# Recognition of a DUF1223 protein by a minibinder

The target was a DUF1223 domain-containing protein from Rhodobacterales.

Target sequence: MMRAQFMRRFLAAMAISTTGLIQTAQADGALVLVELYTSQGCSSCPEADEILSEIAQRDDVLALGLHVDYWDYLGWQDHLAQPEFAERQAAFNTKMDSKYRLVTPQMIFNGRDYVAGAKRQKILDYIEMLSDEPERARVVLSRDGGALKIVITPIEGQSVPSDVHVVSFEPSVEVKIEHGENAGRHMDYVNTVTDWSTVDQWDGATPMSLTYPVEESAHYAVVVQSENLGPVLAARRSD

Starting binder sequence: MKIDLEKLDDEELRKAIAEYIKRELGENEDVKKAYAPDNTNYKLRIKKMKGYYAVPLEYDGIDFYFEIPLIIN

A model of the two together, with the target as the first chain:
Amino acid sequence: MMRAQFMRRFLAAMAISTTGLIQTAQADGALVLVELYTSQGCSSCPEADEILSEIAQRDDVLALGLHVDYWDYLGWQDHLAQPEFAERQAAFNTKMDSKYRLVTPQMIFNGRDYVAGAKRQKILDYIEMLSDEPERARVVLSRDGGALKIVITPIEGQSVPSDVHVVSFEPSVEVKIEHGENAGRHMDYVNTVTDWSTVDQWDGATPMSLTYPVEESAHYAVVVQSENLGPVLAARRSD
Amino acid sequence: MKIDLEKLDDEELRKAIAEYIKRELGENEDVKKAYAPDNTNYKLRIKKMKGYYAVPLEYDGIDFYFEIPLIIN
């Protein structure tokens, strides 16, 4: 691994080997952001939550679970839910002219496409298609204890005015659902979003650097998204 | 004939929305989310939104709010 990359950079008397480049090029695809809108009170959601857990293992996916509160009245309050996530979902569905304003389970891919329901093959097909697309902004993250440094560099002809989001999440949350539509289930939710903050706006043309205060032991992702809930230009995990 | 749902009393409104859902989705067996389970009289759950009414449904592998316009035919 290191020898192939070393030979790539130092091509002196050695044969020019592109073997390591071919292997790493397949792994260098952009992360596909998948936002699953879900709820502990949603009877149709457990299968989609399982699919999210599976795709979270992929190297080409940033899979995030966003819990909505609009099923809480059905006898079980989802303690992971935030009203802001339902608001984000509704705004996205309005922009996409979706048949449904509030629907679970719903996966949204790079802010461009969605799947409603636990349609495994369609979900995998979208991920495959999008993972082959190049990123539209360069994002580099670094972390110094209590601060997350975010450096964004434009890609000529690709970058556009964008919002910069910092997303905090819990990698694993176990829940025993005791009442409501899913009573008796034990769920292991992956990458449960705890906060979604728009921290700056980027003009899409000038390199940008910013610092965001973070908790050292917490998990963060950065999403650069075209303004007005447009396509995701790049997504990165801080870890 | 157009019906303005905002001019109906509660009983008329519930009947009109129930008939509209049946017309738009057809008969389906899985409308249980649409009725309040904690009240066994099976009153249709109707949420007033800005510019429409919404009824929660479980249908075709999704849980969603079905939207009803304020004016129906």
């Amino acid at each position: 691994m290191m020898r192939a990359q070393f030979m790539r950079r130092f091509l002196a008397a050695m044969a020019i080997s592109t073997t390591g480049l071919i292997q790493t090029a397949q792994a260098d695809g952009a992360l596909v952001l998948v936002e699953l809108y879900t709820s502990q009170g949603c009877s149709s959601c457990p299968e989609a939550d399982e699919i999210l857990s599976e795709i979270a293992q992929r190297d080409d996916v940033l899979a995030l679970g966003l819990h909505v509160d609009y099923w809480d009245y059905l006898g079980w309050q989802d303690h992971l839910a935030q009203p802001e996530f339902a608001e984000r979902q509704a705004a996205f569905n309005t922009k996409m002219d979706s048949k449904y304003r509030l629907v679970t389970p719903q996966m949204i891919f790079n802010g461009r496409d969605y799947v409603a329901g636990a349609k495994r093959q369609k979900i995998l097909d979208y991920i495959e298609m999008l993972s082959d697309e190049p990123e539209r902004a360069r994002v580099v993250l670094s972390r110094d204890g209590g601060a997350l440094k975010i450096v964004i560099t434009p890609i000529e002809g690709q970058s556009v005015p964008s919002d910069v989001h910092v997303v905090s999440f819990e990698p694993s949350v176990e829940v025993k659902i005791e009442h409501g539509e899913n009573a008796g289930r034990h769920m292991d939710y992956v990458n449960t979003v705890t906060d979604w903050s728009t921290v700056d706006q980027w003009d899409g043309a000038t390199p940008m650097s910013l610092t965001y205060p973070v908790e050292e032991s917490a998990h963060y992702a950065v999403v650069v998204q075209s303004e007005n809930l447009g396509p995701v230009l790049a997504a990165r995990r801080s870890d | 004939m157009k019906i303005d749902l905002e001019k109906l009393d509660d009983e008329e409104l519930r009947k009109a929305i129930a008939e509209y859902i049946k017309r738009e989705l057809g008969e389906n067996e899985d409308v249980k989310k649409a009725y309040a389970p904690d009240n066994t009289n099976y009153k249709l759950r109707i949420k007033k939104m800005k510019g429409y009414y919404a009824v929660p449904l479980e249908y075709d592998g999704i849980d969603f709010y079905f939207e009803i316009p304020l004016i129906i035919n």

All structures and changes in binding were computed, not measured.

## The strands facing the target's Arg101 and Trp71

The first mutant changed tyrosine 52 to glutamine in the binder's second strand, where the tyrosine had packed against and hydrogen-bonded to target Arg101. Carrying this substitution, the binder formed a stronger predicted interaction than the starting design and became the current lead. Gln52 made no lasting contact, but binder Arg45 gained a salt bridge to target Glu181 and binder Lys47 met target Tyr73, suggesting an indirect benefit from resettling the interface.

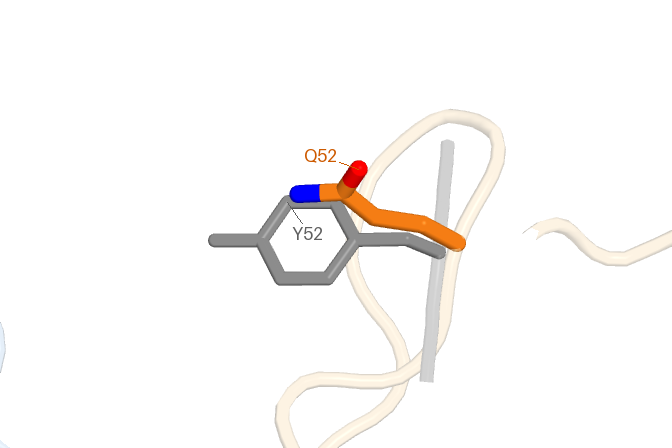
Tyrosine 52 to glutamine, with the old side chain in gray and the new in orange; target residues, blue in other close-ups, are too distant to appear. Throughout, dashed lines are the polar contacts of just the one model drawn; some don't hold up in repeat predictions, and the text doesn't count them.

Changing tyrosine 65 to methionine removed a third-strand ring that lay against target Tyr70, Trp71 and Leu102. Predicted affinity was about the same. Methionine kept those contacts and the backbone hydrogen bond with Leu102, and also reached target Tyr73, so a flexible hydrophobic group apparently sufficed.

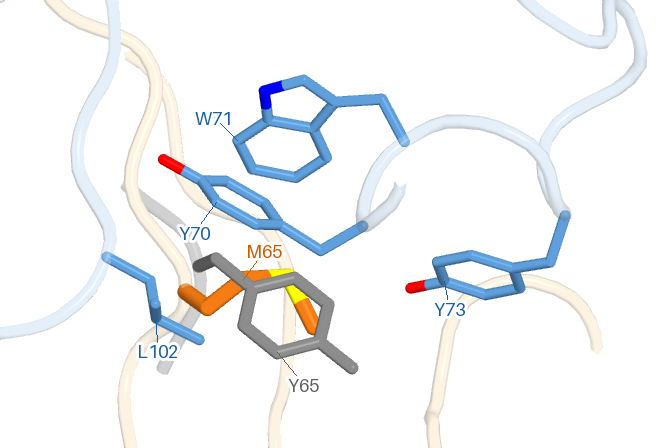
Tyrosine 65 to methionine, beside target Tyr70, Trp71, Tyr73 and Leu102.

Further along that strand, glutamate 67 to proline replaced the salt-bridge partner of target Arg101. Predicted affinity fell sharply. The complex could not be modelled with confidence, so no contacts explained the loss, though proline, lacking an amide hydrogen, may have disrupted the strand.

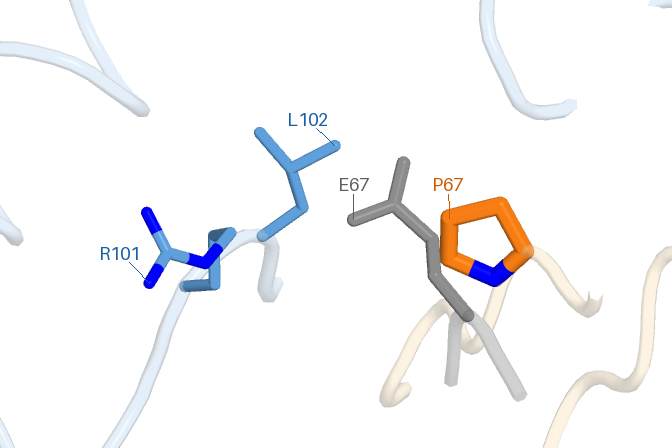
Glutamate 67 to proline, near target Arg101 and Leu102.

Proline 56 to asparagine altered a second-strand residue resting on target Trp71. The substitution was predicted to improve binding, and this mutant became the current lead. Asn56 touched target Trp71 and Leu74, while its backbone hydrogen-bonded to target Tyr73. Freeing the strand from proline's constraints plausibly let it fit this patch better.

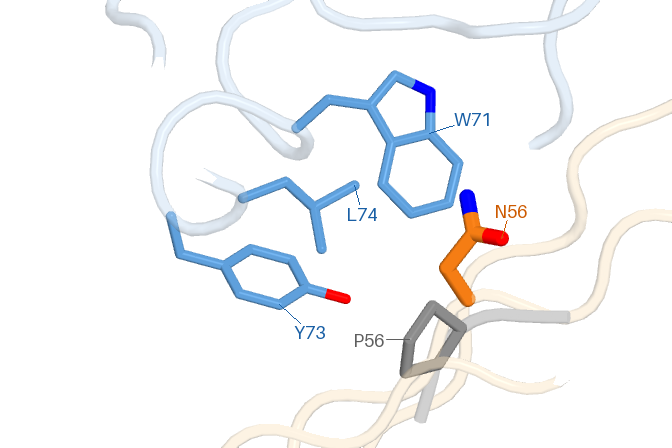
Proline 56 to asparagine, with target Trp71, Tyr73 and Leu74.

## The rim of the interface

One mutant combined glycine 61 to leucine with isoleucine 62 to tyrosine. The loop glycine had grazed the target around Ser44 and Gly117, while the third-strand isoleucine lay against target Val103, Ala116 and Gly117. With both substitutions made, computed binding stayed about level. Both new residues reached target Lys119, Tyr62 with a hydrogen bond, but losses elsewhere may have offset this.

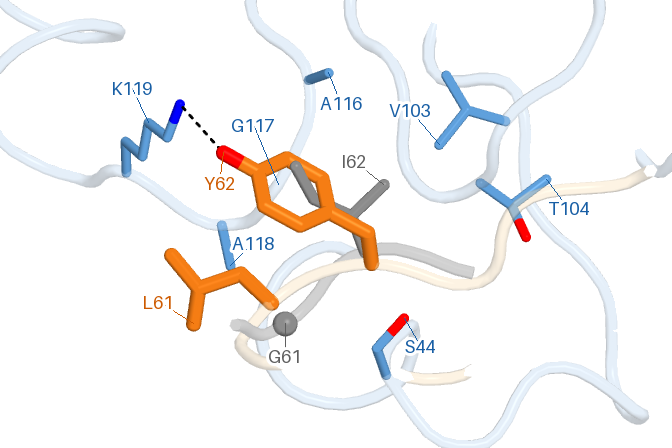
Glycine 61 to leucine and isoleucine 62 to tyrosine, near target Ser44, Val103, Ala116, Gly117 and Lys119.

Lysine 47 to alanine shortened a first-strand side chain that leaned on target Tyr73. In the modelled complex, the mutant bound about as favorably as the current lead. Alanine still touched Tyr73, suggesting that lysine's length and charge were dispensable.

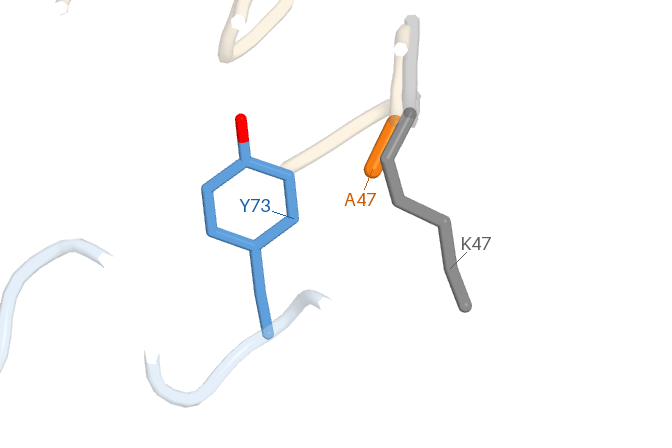
Lysine 47 to alanine, beside target Tyr73.

Asparagine 28 to glutamate changed a loop residue that touched target Lys99 and Tyr100 and hydrogen-bonded to the Lys99 backbone. The predicted interaction roughly matched that of the current lead. Glu28 preserved these contacts and added target Ser98, but its charge found no partner, and binder Glu27 lost its salt bridge to Lys99.

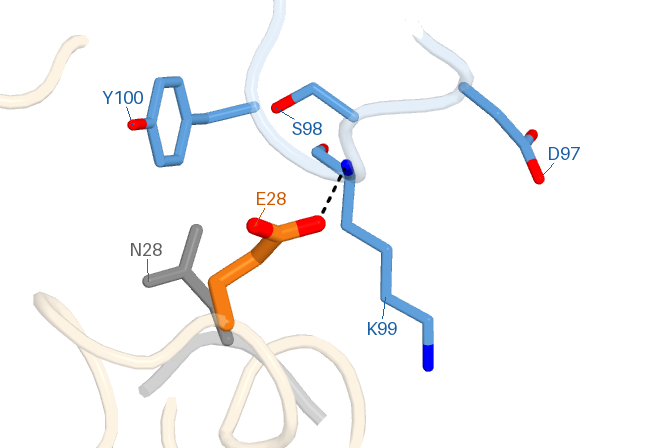
Asparagine 28 to glutamate, alongside target Ser98, Lys99 and Tyr100.

## The third strand and the target's serine loop

Aspartate 63 to lysine reversed a charge in the third strand. The aspartate had packed against target Cys42 and Trp71, hydrogen-bonded to Ser43 and Ser44, and paired backbones with Thr104. After the substitution, predicted affinity was essentially unchanged. Lys63 gave up the serine hydrogen bonds but kept the backbone pairing, and a new salt bridge to target Glu181 perhaps compensated.

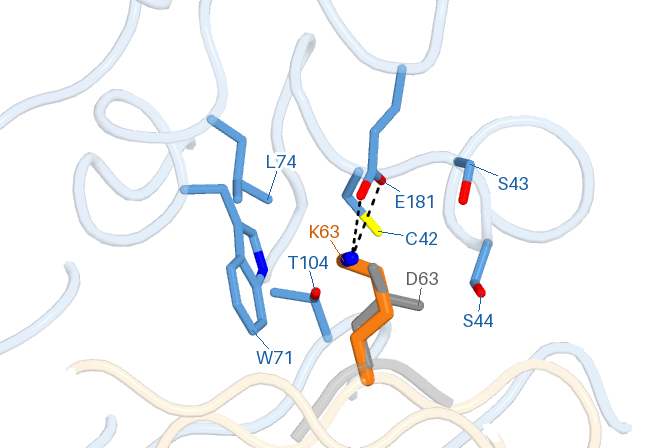
Aspartate 63 to lysine, among target Cys42, Ser43, Ser44, Trp71, Thr104 and Glu181.

Isoleucine 62 to leucine moved the branch point of the side chain facing target Val103, Ala116 and Gly117. Predicted affinity held about steady. Leucine retained the packing with Val103 and Ala116 and a backbone hydrogen bond to target Ser44, so either hydrophobic shape seemed acceptable.

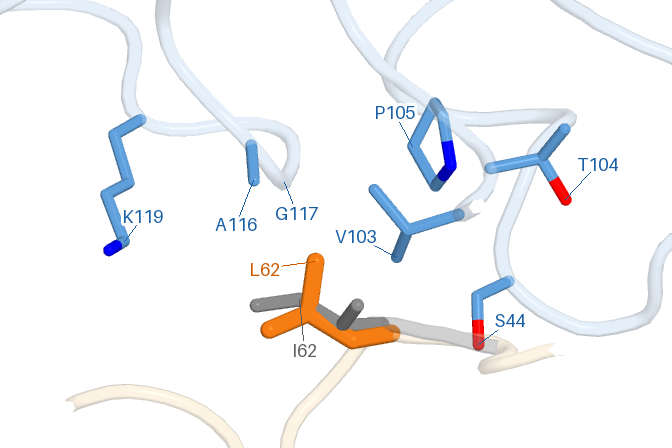
Isoleucine 62 to leucine, with target Ser44, Val103, Ala116 and Gly117.

Asparagine 56 to glutamine was paired with aspartate 63 to serine, altering residues that touched target Trp71 and, respectively, Leu74 and the two serines. The pair made no appreciable difference to modelled binding. Gln56 left Leu74 and Tyr73 but hydrogen-bonded to target Glu181, while Ser63 still engaged target Ser44, Trp71 and Thr104. The exchanged polar contacts may have balanced, although the two effects could not be separated.

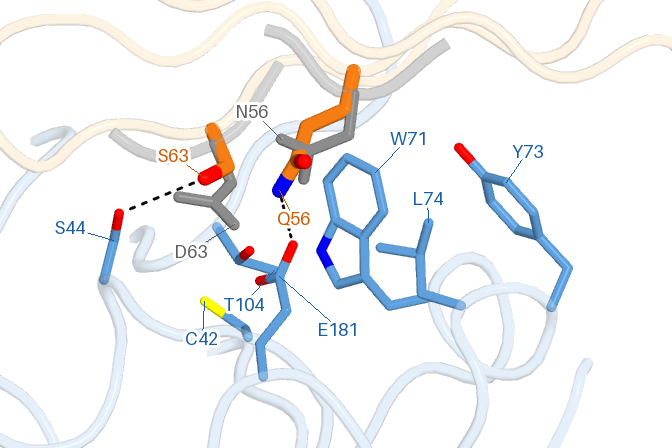
Asparagine 56 to glutamine and aspartate 63 to serine, near target Ser44, Trp71, Leu74, Thr104 and Glu181.

Aspartate 63 to tyrosine put a ring where the carboxylate had met target Ser43 and Ser44. With this substitution, computed binding went down. Tyr63 hydrogen-bonded to target Ser43 and Glu181 and kept the backbone pairing, but binder Arg45 no longer packed against target Leu74 and Glu181. The tolerated lysine had cost that packing too, so the ring's rigid bulk was a likelier cause.

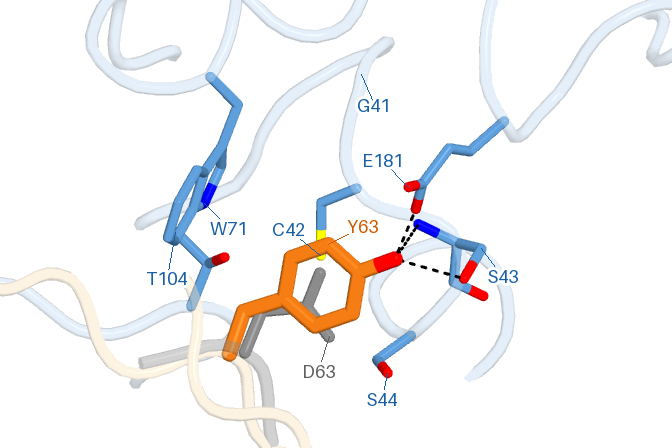
Aspartate 63 to tyrosine, among target Cys42, Ser43, Ser44, Trp71, Thr104 and Glu181.

## Around the target's aromatic residues

Aspartate 30 to glutamate lengthened a second-helix residue that only brushed target Tyr100. In the modelled complex, the mutant bound about as well as the current lead. Glu30 had no persistent target contact, consistent with a peripheral position.

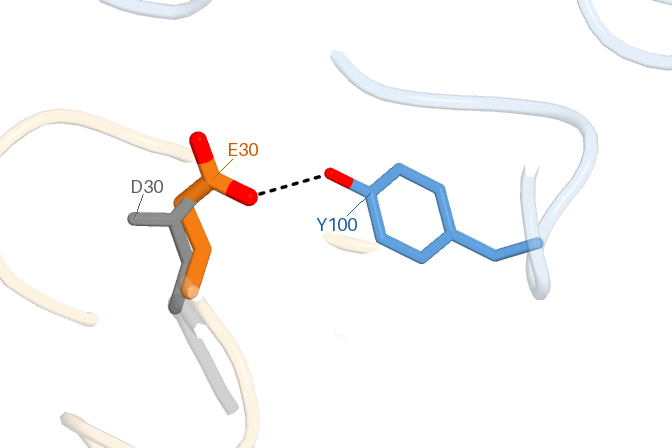
Aspartate 30 to glutamate, near target Tyr100.

Tyrosine 65 to phenylalanine removed the hydroxyl from the ring nestled against target Tyr70, Trp71, Tyr73 and Leu102. The resulting binder formed a predicted interaction comparable to that of the current lead. Phe65 kept all these contacts, suggesting that hydrophobic packing mattered more than the hydroxyl. Binder Asn56 lost its backbone hydrogen bond to Tyr73 at no evident cost.

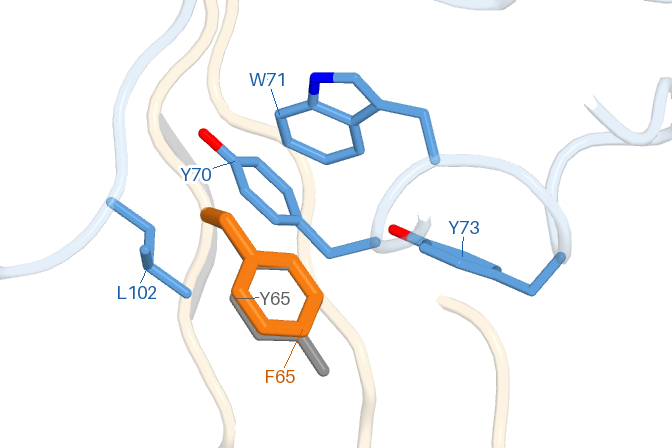
Tyrosine 65 to phenylalanine, beside target Tyr70, Trp71, Tyr73 and Leu102.

Arginine 45 to proline replaced a first-strand residue that lay against target Leu74 and formed a salt bridge with target Glu181. Afterward, predicted affinity was lower. Pro45 merely skimmed target Tyr73, and binder Asn56 and Glu58 lost contacts with target Leu74 and Ser43, respectively. Both the missing arginine contacts and a strained strand could have contributed.

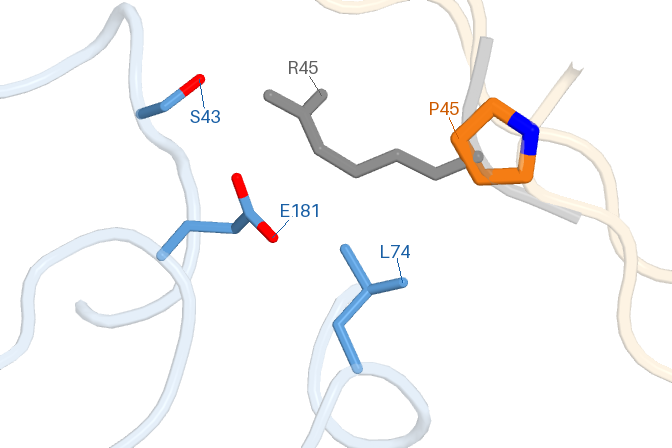
Arginine 45 to proline, with target Ser43, Leu74 and Glu181.

Valine 55 to isoleucine accompanied asparagine 56 to phenylalanine in the second strand. The valine had scarcely reached target Trp71 and Tyr73, whereas the asparagine engaged both, along with Leu74. The pair was predicted to make binding much worse. Phe56 packed against all three and Ile55 had no stable contact, while binder Arg45, Ala54 and Ile62 each lost an interaction. Added bulk may have shifted the sheet, but neither substitution could be blamed alone.

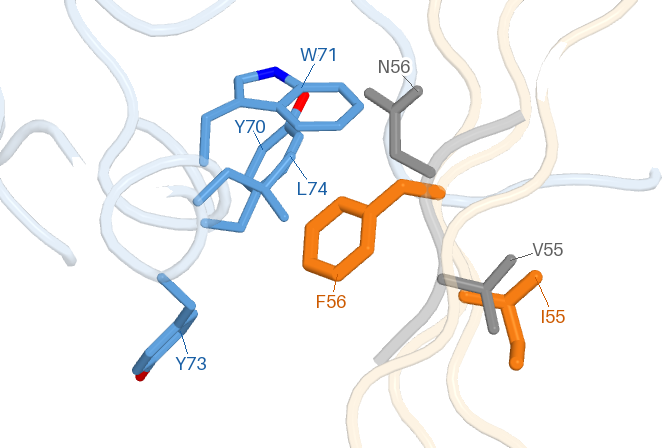
Valine 55 to isoleucine and asparagine 56 to phenylalanine, near target Tyr70, Trp71, Tyr73 and Leu74.

## The binder's helices

Leucine 25 to tyrosine and tyrosine 35 to leucine changed residues in the first and second helices, neither in regular contact with the target. With both made, predicted binding went up, and the mutant became the current lead. Tyr25 only grazed target Lys99 and Leu35 made no lasting contact, so the interface did not explain the gain. The pair may have improved packing within the binder.

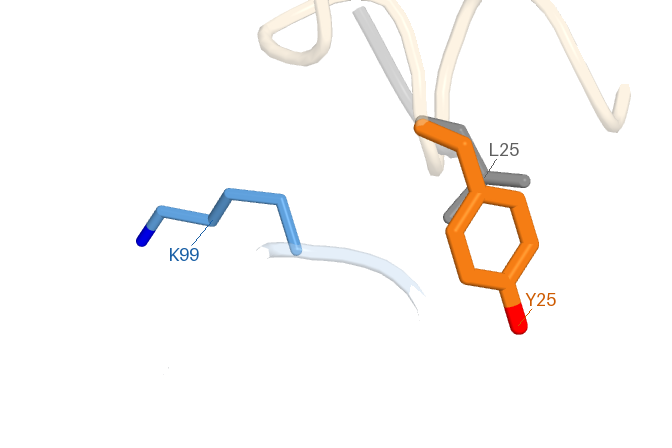
Leucine 25 to tyrosine, near target Lys99.

## The interface as a whole

The best design carried tyrosine 52 to glutamine, proline 56 to asparagine, leucine 25 to tyrosine and tyrosine 35 to leucine. It was predicted to bind far better than the starting binder, with a confidently modelled interface.

Final binder sequence: MKIDLEKLDDEELRKAIAEYIKREYGENEDVKKALAPDNTNYKLRIKKMKGQYAVNLEYDGIDFYFEIPLIIN

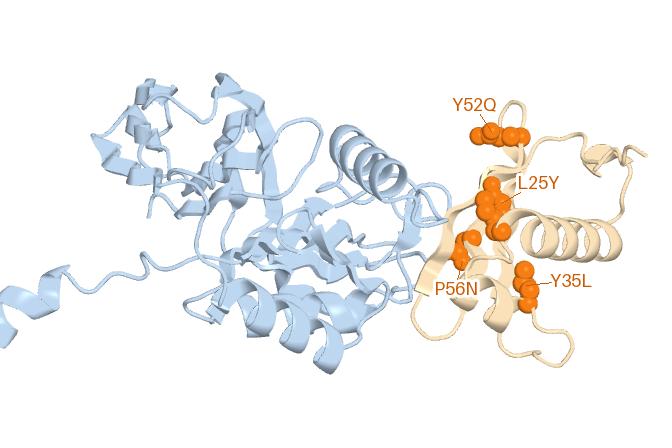
The final complex, with the target in pale blue, the binder in pale orange and side chains that differ from the start as orange spheres.

The predictions favored a binder whose third strand paired its backbone with target Thr104 and Leu102 through positions 63 and 65. Hydrophobic side chains lined this strand: isoleucine or leucine at 62, phenylalanine at 64 (never varied) against target Tyr100 and Val103, and tyrosine, phenylalanine or methionine at 65. Position 63 accepted aspartate, lysine or, alongside Gln56, serine, suggesting a preference for small or flexible polar groups.

On the other strands, the predictions favored arginine at 45, facing target Glu181, an amide such as asparagine at 56, against target Trp71 and Leu74, and glutamine over tyrosine at 52. In the helices they favored Tyr25 and Leu35 together, while extra contacts at the rim brought little. They disfavored proline at strand positions 45, 56 and 67, tyrosine at 63, and the bulkier pairing of Ile55 with Phe56.